Scientist: The target is the Helicase HerA barrel domain-containing protein from Anaerolineaceae.

Target sequence: MKRTGLGYALNATSLGCTAGCRMNIEDYPILGEMVTVTAPDGSTIYGVVTNIHILDDGLVRQLATTEPIDSKVIEDNRKYRTVPLEFTLAFVGFKKEEKVIHLLPPTPPLSLESVFRCSDDELRTFMQAGKIGGYLRYLVGEKQILNFDLVAAHFRYTMAIFNEEEKQGWLEQSTRTLTHLYRNDYATLNQLLHSLAESAMFNS

Starting minibinder: SEKLKRLKAELKELIRQLRAELASYDKNNQEVLNEGERKGEKPSYDKVENLARKVLYYVFSVFAKQAEIARQ

Modelled complex:
Amino acid sequence: MKRTGLGYALNATSLGCTAGCRMNIEDYPILGEMVTVTAPDGSTIYGVVTNIHILDDGLVRQLATTEPIDSKVIEDNRKYRTVPLEFTLAFVGFKKEEKVIHLLPPTPPLSLESVFRCSDDELRTFMQAGKIGGYLRYLVGEKQILNFDLVAAHFRYTMAIFNEEEKQGWLEQSTRTLTHLYRNDYATLNQLLHSLAESAMFNS
Amino acid sequence: SEKLKRLKAELKELIRQLRAELASYDKNNQEVLNEGERKGEKPSYDKVENLARKVLYYVFSVFAKQAEIARQ
Repeated sequence: MKRTGLGYALNATSLGCTAGCRMNIEDYPILGEMVTVTAPDGSTIYGVVTNIHILDDGLVRQLATTEPIDSKVIEDNRKYRTVPLEFTLAFVGFKKEEKVIHLLPPTPPLSLESVFRCSDDELRTFMQAGKIGGYLRYLVGEKQILNFDLVAAHFRYTMAIFNEEEKQGWLEQSTRTLTHLYRNDYATLNQLLHSLAESAMFNS
Repeated sequence: SEKLKRLKAELKELIRQLRAELASYDKNNQEVLNEGERKGEKPSYDKVENLARKVLYYVFSVFAKQAEIARQ
């Protein structure tokens, strides 16, 4: 009833899935947000939006190659047409029998399962479960040059949910987890910290 | 509003502190590496964690304050 539906799963692996929706809905996916999808065994899968792809359609392609384009046509297209959109989830945990576990889900979701935005309360519970910060290994472990921007986007989305005491506790444990992950690669840890700091300062 | 002005002033101070802490991190991290090199040892894990924690505290505080302002 109060859940925000973002779209439907298209295909999945043990590591993540793609999902589809239309841009013209009230709620659309945001890079770095936490989402949920139900697995066939009834468990709740938690994922982070790692990529958003706005798909080309034939009308837009035709308009973009037609010269000249009336600005009214562009306005009408944006206002009245829906745009197909795909987004990618990286799985970071699951909940089964009321226990939140920062491991890959045993069973991936089926196609057409609804994907929902994680509520603030559910996100708070997930982030503070088990070994705090443990799920971050699935975000920082990918070998893409833009992973640091993804980590920044995730923190930008999520850090507002904590009060000051929760933030300090979460920070202490998560920093310990991150520094341990990079215990043999402190140059990369340094690059991550600078990227996060620059992301924070850029919006000032 | 007066609340929004106060929040923006707090954000500005947090960003100033983040810049200062990042500069301190760069200096102190280099000293930790130099010390290990002189002793033929790897840098102390606990020292690196403490340096990183100080930077991350202000990063998270800036993000949280930005979100608070956006809710105004």

Colleague: Nothing here is measured: the structures and all effects on binding are a model's predictions.

Scientist: The first trial is R19→K/Y45→F/V59→I. Binder R19 rests on target M201, and V59 on L196 and A197. Y45 lies against target T179, H180 and R183, hydrogen-bonding to T179 and the backbone of R176 and H180. What happens?

Colleague: A predicted loss, so the start remains the running best. The binder shifts: K19 only grazes target H194, F45 moves to Y186, and I59 adds L193. The branched isoleucine may fit poorly, but no mutation is isolated.

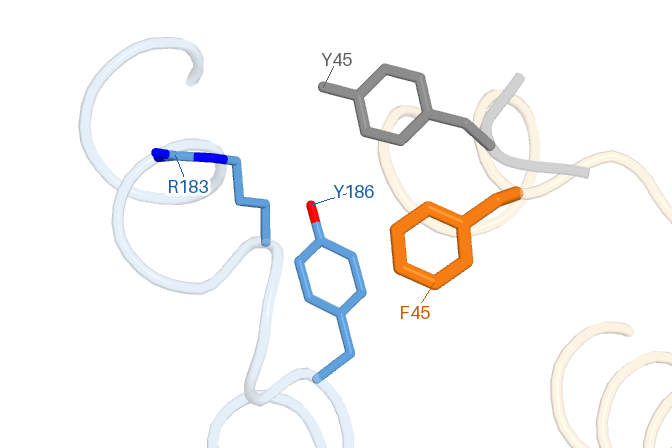
Y45→F near target R183 and Y186, with the old binder overlaid on the new pose; old side chains are gray, new ones orange and target residues blue. Dashes in these pictures mark polar contacts in a single prediction; the text counts only contacts that most of the models share.

Scientist: What about L18→Y/E49→K? Binder L18 contacts target A197 and M201, while E49 touches T179 and forms a salt bridge with R176.

Colleague: The model predicts a loss. In a shifted pose, Y18 hydrogen-bonds to the target's A197 backbone but leaves M201. The salt bridge disappears, and lysine probably suits the positive R176 poorly.

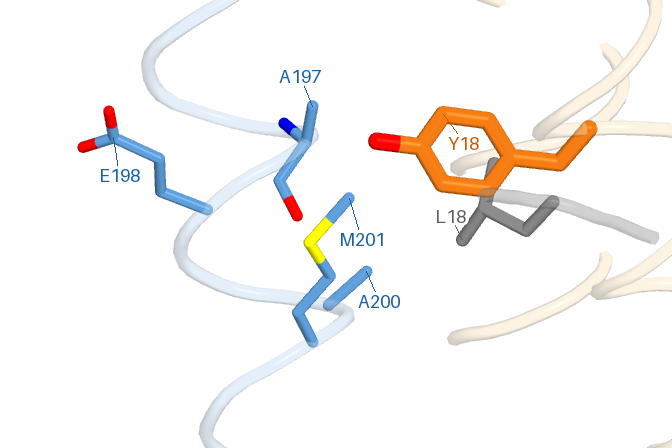
L18→Y beside target A197, E198, A200 and M201.

Scientist: Next is L22→Y/V59→Q. Binder L22 sits against target H194 and A197, and V59 against L196 and A197.

Colleague: A large predicted loss. The model cannot place the binder reliably, so contacts explain nothing. Plausibly, tyrosine is too bulky or glutamine too polar for this greasy patch.

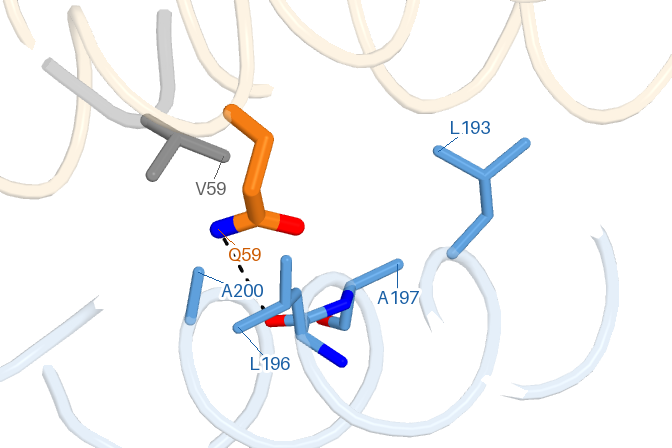
V59→Q among target L193, L196, A197 and A200.

Scientist: And R19→L/R71→H? Binder R19 leans on target M201, whereas R71 just brushes A160.

Colleague: Again the predicted loss is large, with no trustworthy pose. Arginine's long, flexible chain may matter at 19, though that is a guess.

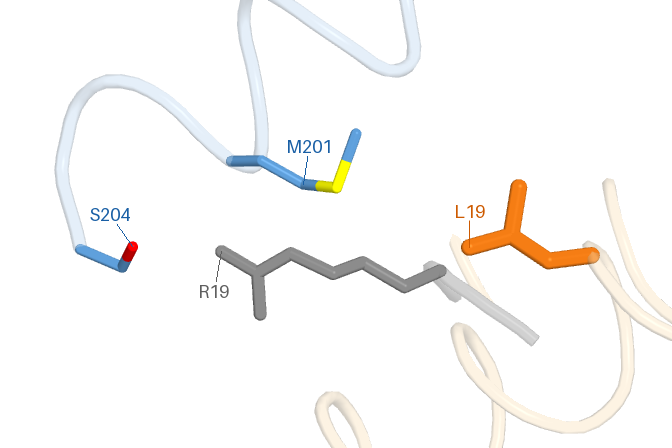
R19→L near target M201 and S204, with the variant overlaid on the earlier pose.

Scientist: How does I15→M/R19→W fare? Both original binder residues touch target M201, and I15 also reaches S204.

Colleague: It brings a large predicted loss. Both new side chains land on target H194, M15 also meets A197, and binder L18 and L22 lose contacts. The larger residues may push the first helix out of position.

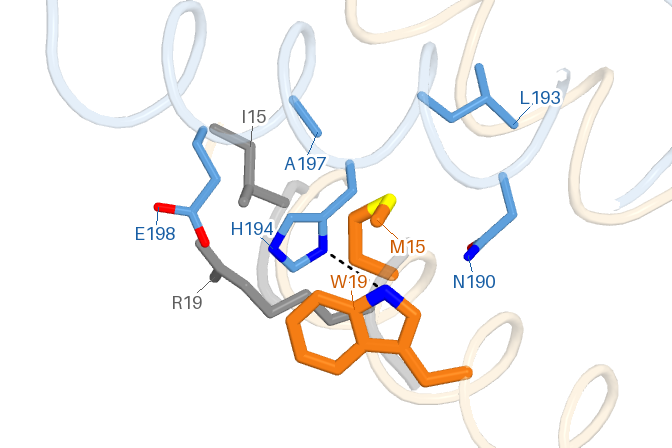
I15→M/R19→W near target H194, A197 and E198, with the old binder overlaid on the new pose.

Scientist: Consider I15→Y/F60→M/Q66→D. Binder I15 meets target M201 and S204, F60 nestles among F155, M159, W170 and L171, and Q66 hydrogen-bonds to the A200 backbone.

Colleague: Predicted binding drops sharply. The pose moves, with Y15 hydrogen-bonding to target H194. M60 keeps only F155 and L171, and D66 loses the backbone bond. Methionine probably fills the pocket less well than a ring.

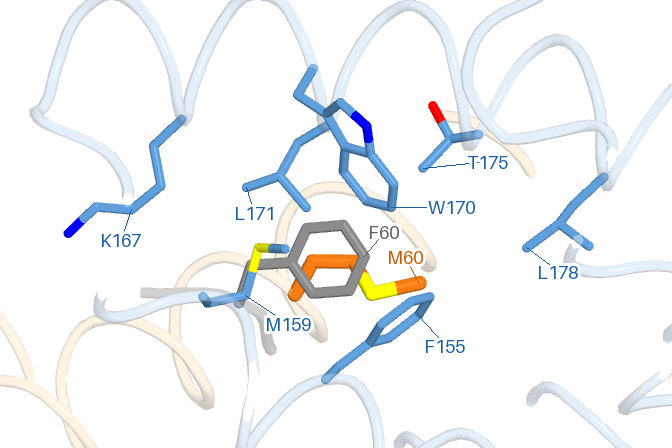
F60→M among target F155, M159, W170 and L171.

Scientist: What of L18→E/R19→H/A67→L? Binder L18 and R19 share target M201, L18 also touches A197, and A67 skims A160.

Colleague: That is a predicted loss. H19 keeps target M201, E18 keeps only A197, and L67 makes little contact. Binder E49 also loses its bridge to target R176. A charge at 18 likely suits its nonpolar surroundings poorly.

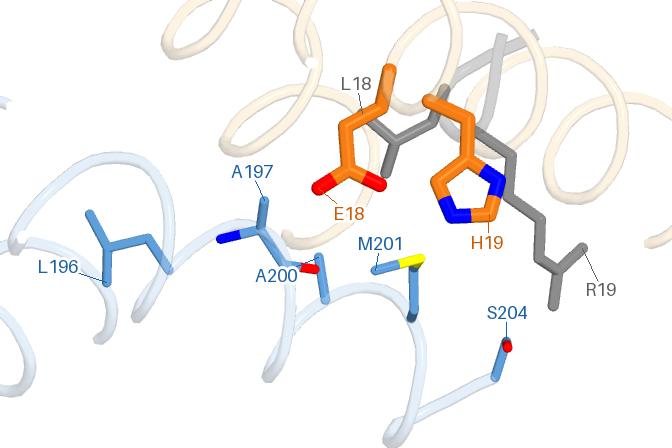
L18→E/R19→H near target A197, A200 and M201.

Scientist: Then A23→K/V48→I/V59→I. Binder A23 has no stable contact, V48 rests on target Y186, and V59 on L196 and A197.

Colleague: The result is a large predicted loss. K23 stays unengaged, I48 leaves target Y186, and I59 adds L193 as the binder shifts. Even one extra carbon at these valines may upset the fit.

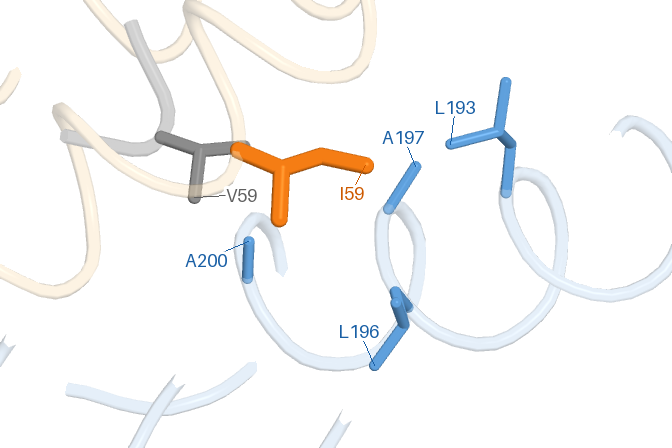
V59→I among target L193, L196, A197 and A200.

Scientist: What does F60→E/F63→A do? Binder F60 occupies the target pocket by W170, and F63 lies against F155, R156 and A200.

Colleague: It gives a large predicted loss and no dependable pose. Removing both rings and putting a charge at a hydrophobic pocket probably dismantles an anchor.

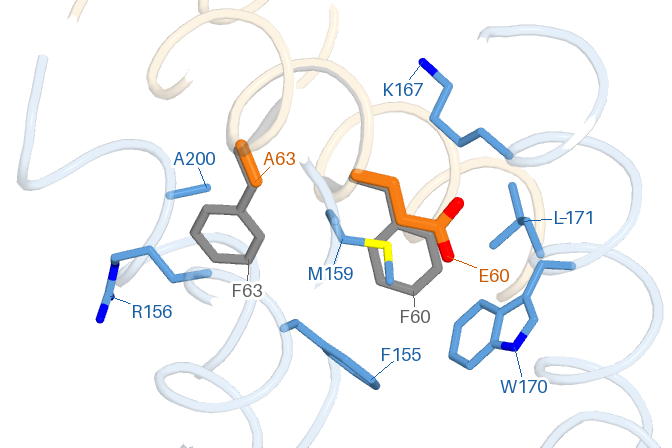
F60→E/F63→A near target F155, R156, M159 and W170, with the variant overlaid on the earlier pose.

Scientist: And D26→L/F63→G? Binder D26 hydrogen-bonds to target H194, and F63 covers F155, R156 and A200.

Colleague: Another large predicted loss. Neither replacement holds a contact. Leucine's side chain cannot hydrogen-bond, and glycine leaves a gap and tends to weaken helices, so both could contribute.

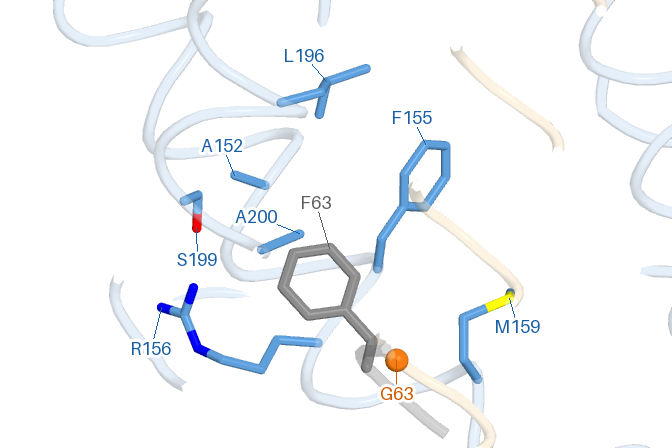
F63→G near target F155, R156, M159 and A200.

Scientist: Next comes R19→Y/R53→K. Binder R19 contacts target M201, and R53 lightly touches L171 and T175.

Colleague: The prediction is a loss. K53 gains target L171 and a salt bridge with E172, but Y19 disengages and the binder shifts. The new bridge apparently cannot offset the first helix's lost contacts.

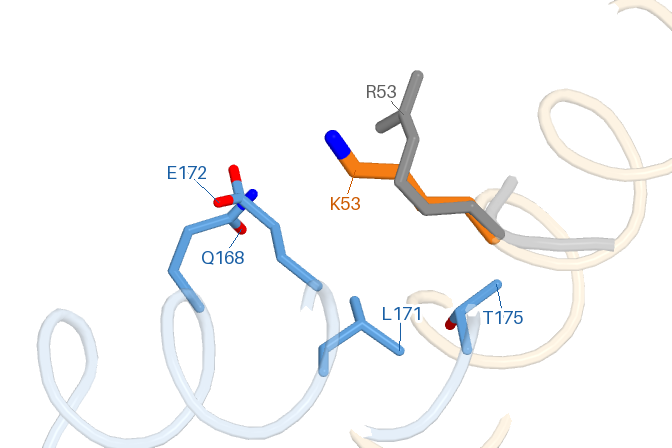
R53→K near target Q168, L171, E172 and T175.

Scientist: How about L33→A/Y45→R/A52→V? Binder L33 has no lasting contact, Y45 makes its hydrogen bonds around target T179, and A52 grazes T175, T179 and L193.

Colleague: A predicted gain, and all three carry into the new running best. The pose shifts, A33 stays unengaged, and R45 lies against target R183 despite their like charges. V52 now presses on T175, L189 and L193. Filling that space is the likeliest benefit, though it isn't isolated. Y45's hydrogen bonds appear dispensable.

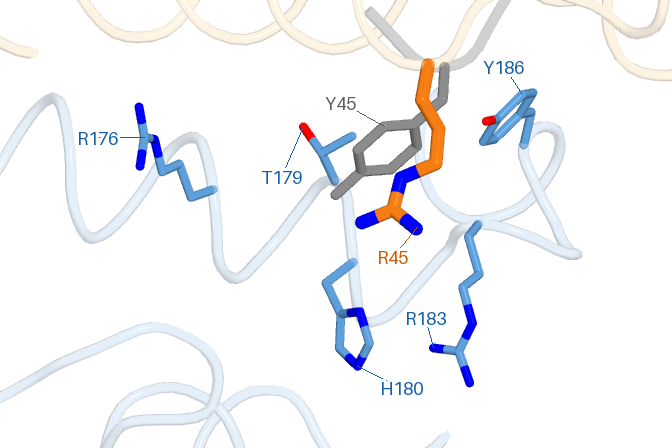
Y45→R near target T179, H180, R183 and Y186.

Scientist: On that design, what about R19→L/V59→I/A64→S? Binder R19 now hydrogen-bonds to target H194, V59 touches L196, and A64 brushes M159 and K167.

Colleague: A large loss is predicted. S64 bonds to the target's M159 backbone and I59 adds A197, but L19 only skims N190, and binder V52 loses target L189. Losing R19's bond or crowding position 59 could be responsible.

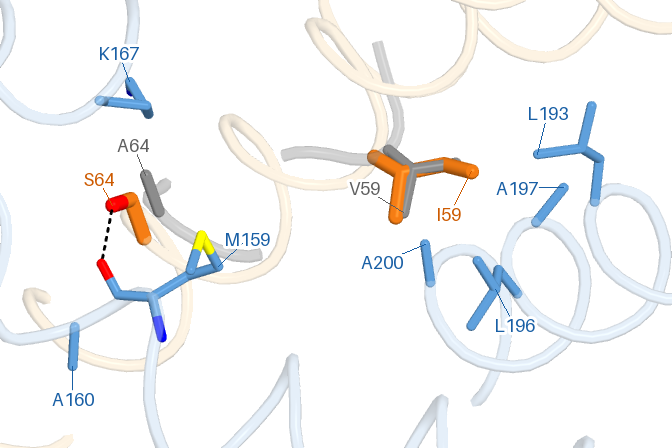
V59→I/A64→S near target M159, K167, L196 and A197.

Scientist: And N29→L/Q66→H? Binder N29 grazes target R183 and Y186, while Q66 hydrogen-bonds to R156 and the A200 backbone.

Colleague: Predicted binding is about level, so neither is kept. L29 only brushes target N190. H66 retains the A200 bond and swaps R156 for the N203 backbone, perhaps an even trade.

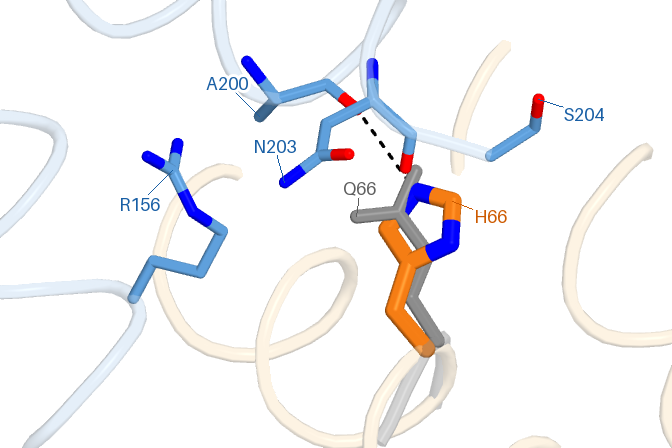
Q66→H near target R156, A200, N203 and S204.

Scientist: What about K8→E/R45→P? Binder K8 rests on target M201 and bonds to its backbone, and R45 sits against R183.

Colleague: This yields a predicted gain, and both are kept. E8 lets go, while binder I15 and R19 return to target M201, and L18 to A197. P45 lightly touches target T179 and Y186. Proline removes the like-charge pairing and often suits the start of a helix, but either mutation could be helping.

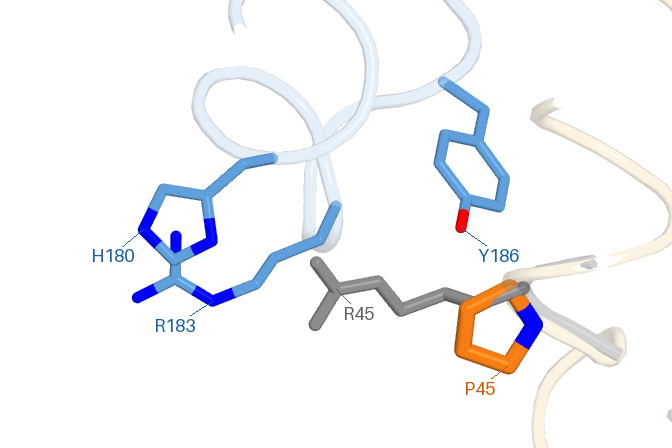
R45→P near target H180, R183 and Y186.

Scientist: Which design is best overall?

Colleague: That one, which is K8→E/L33→A/Y45→P/A52→V relative to the start. It shows a large predicted gain, with a confidently modelled interface.

Final sequence: SEKLKRLEAELKELIRQLRAELASYDKNNQEVANEGERKGEKPSPDKVENLVRKVLYYVFSVFAKQAEIARQ

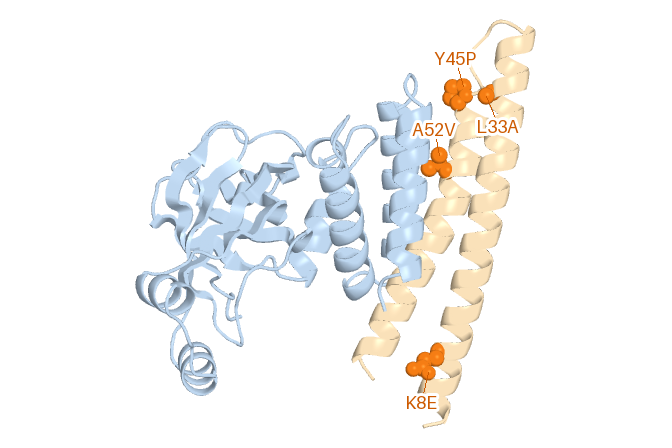
The final complex, with the target pale blue, the binder pale orange and side chains that differ from the start as orange spheres.

Scientist: So what does this target want from a binder?

Colleague: The predictions favor a hydrophobic face on the binder's second helix. That means aromatic rings at 60 and 63 against target F155 and M159, valines at 48, 52 and 59 against Y186, L189 and L196 respectively, and L56 against T175 and L193. On the first helix, they favor keeping I15, L18, R19 and L22 along target H194, A197 and M201.

Around that core, the preferred design pairs binder D26 with target H194, E49 with R176, and R53 with E172. It has a hydrogen-bond donor at 66 for the target's A200 backbone, and proline at 45.

Since mutations always came in groups, the warnings are tentative. The predictions argue against removing the rings, putting charged or polar groups in the hydrophobic patches, reversing E49's charge, replacing R19, or enlarging positions 15, 18, 22 and 59.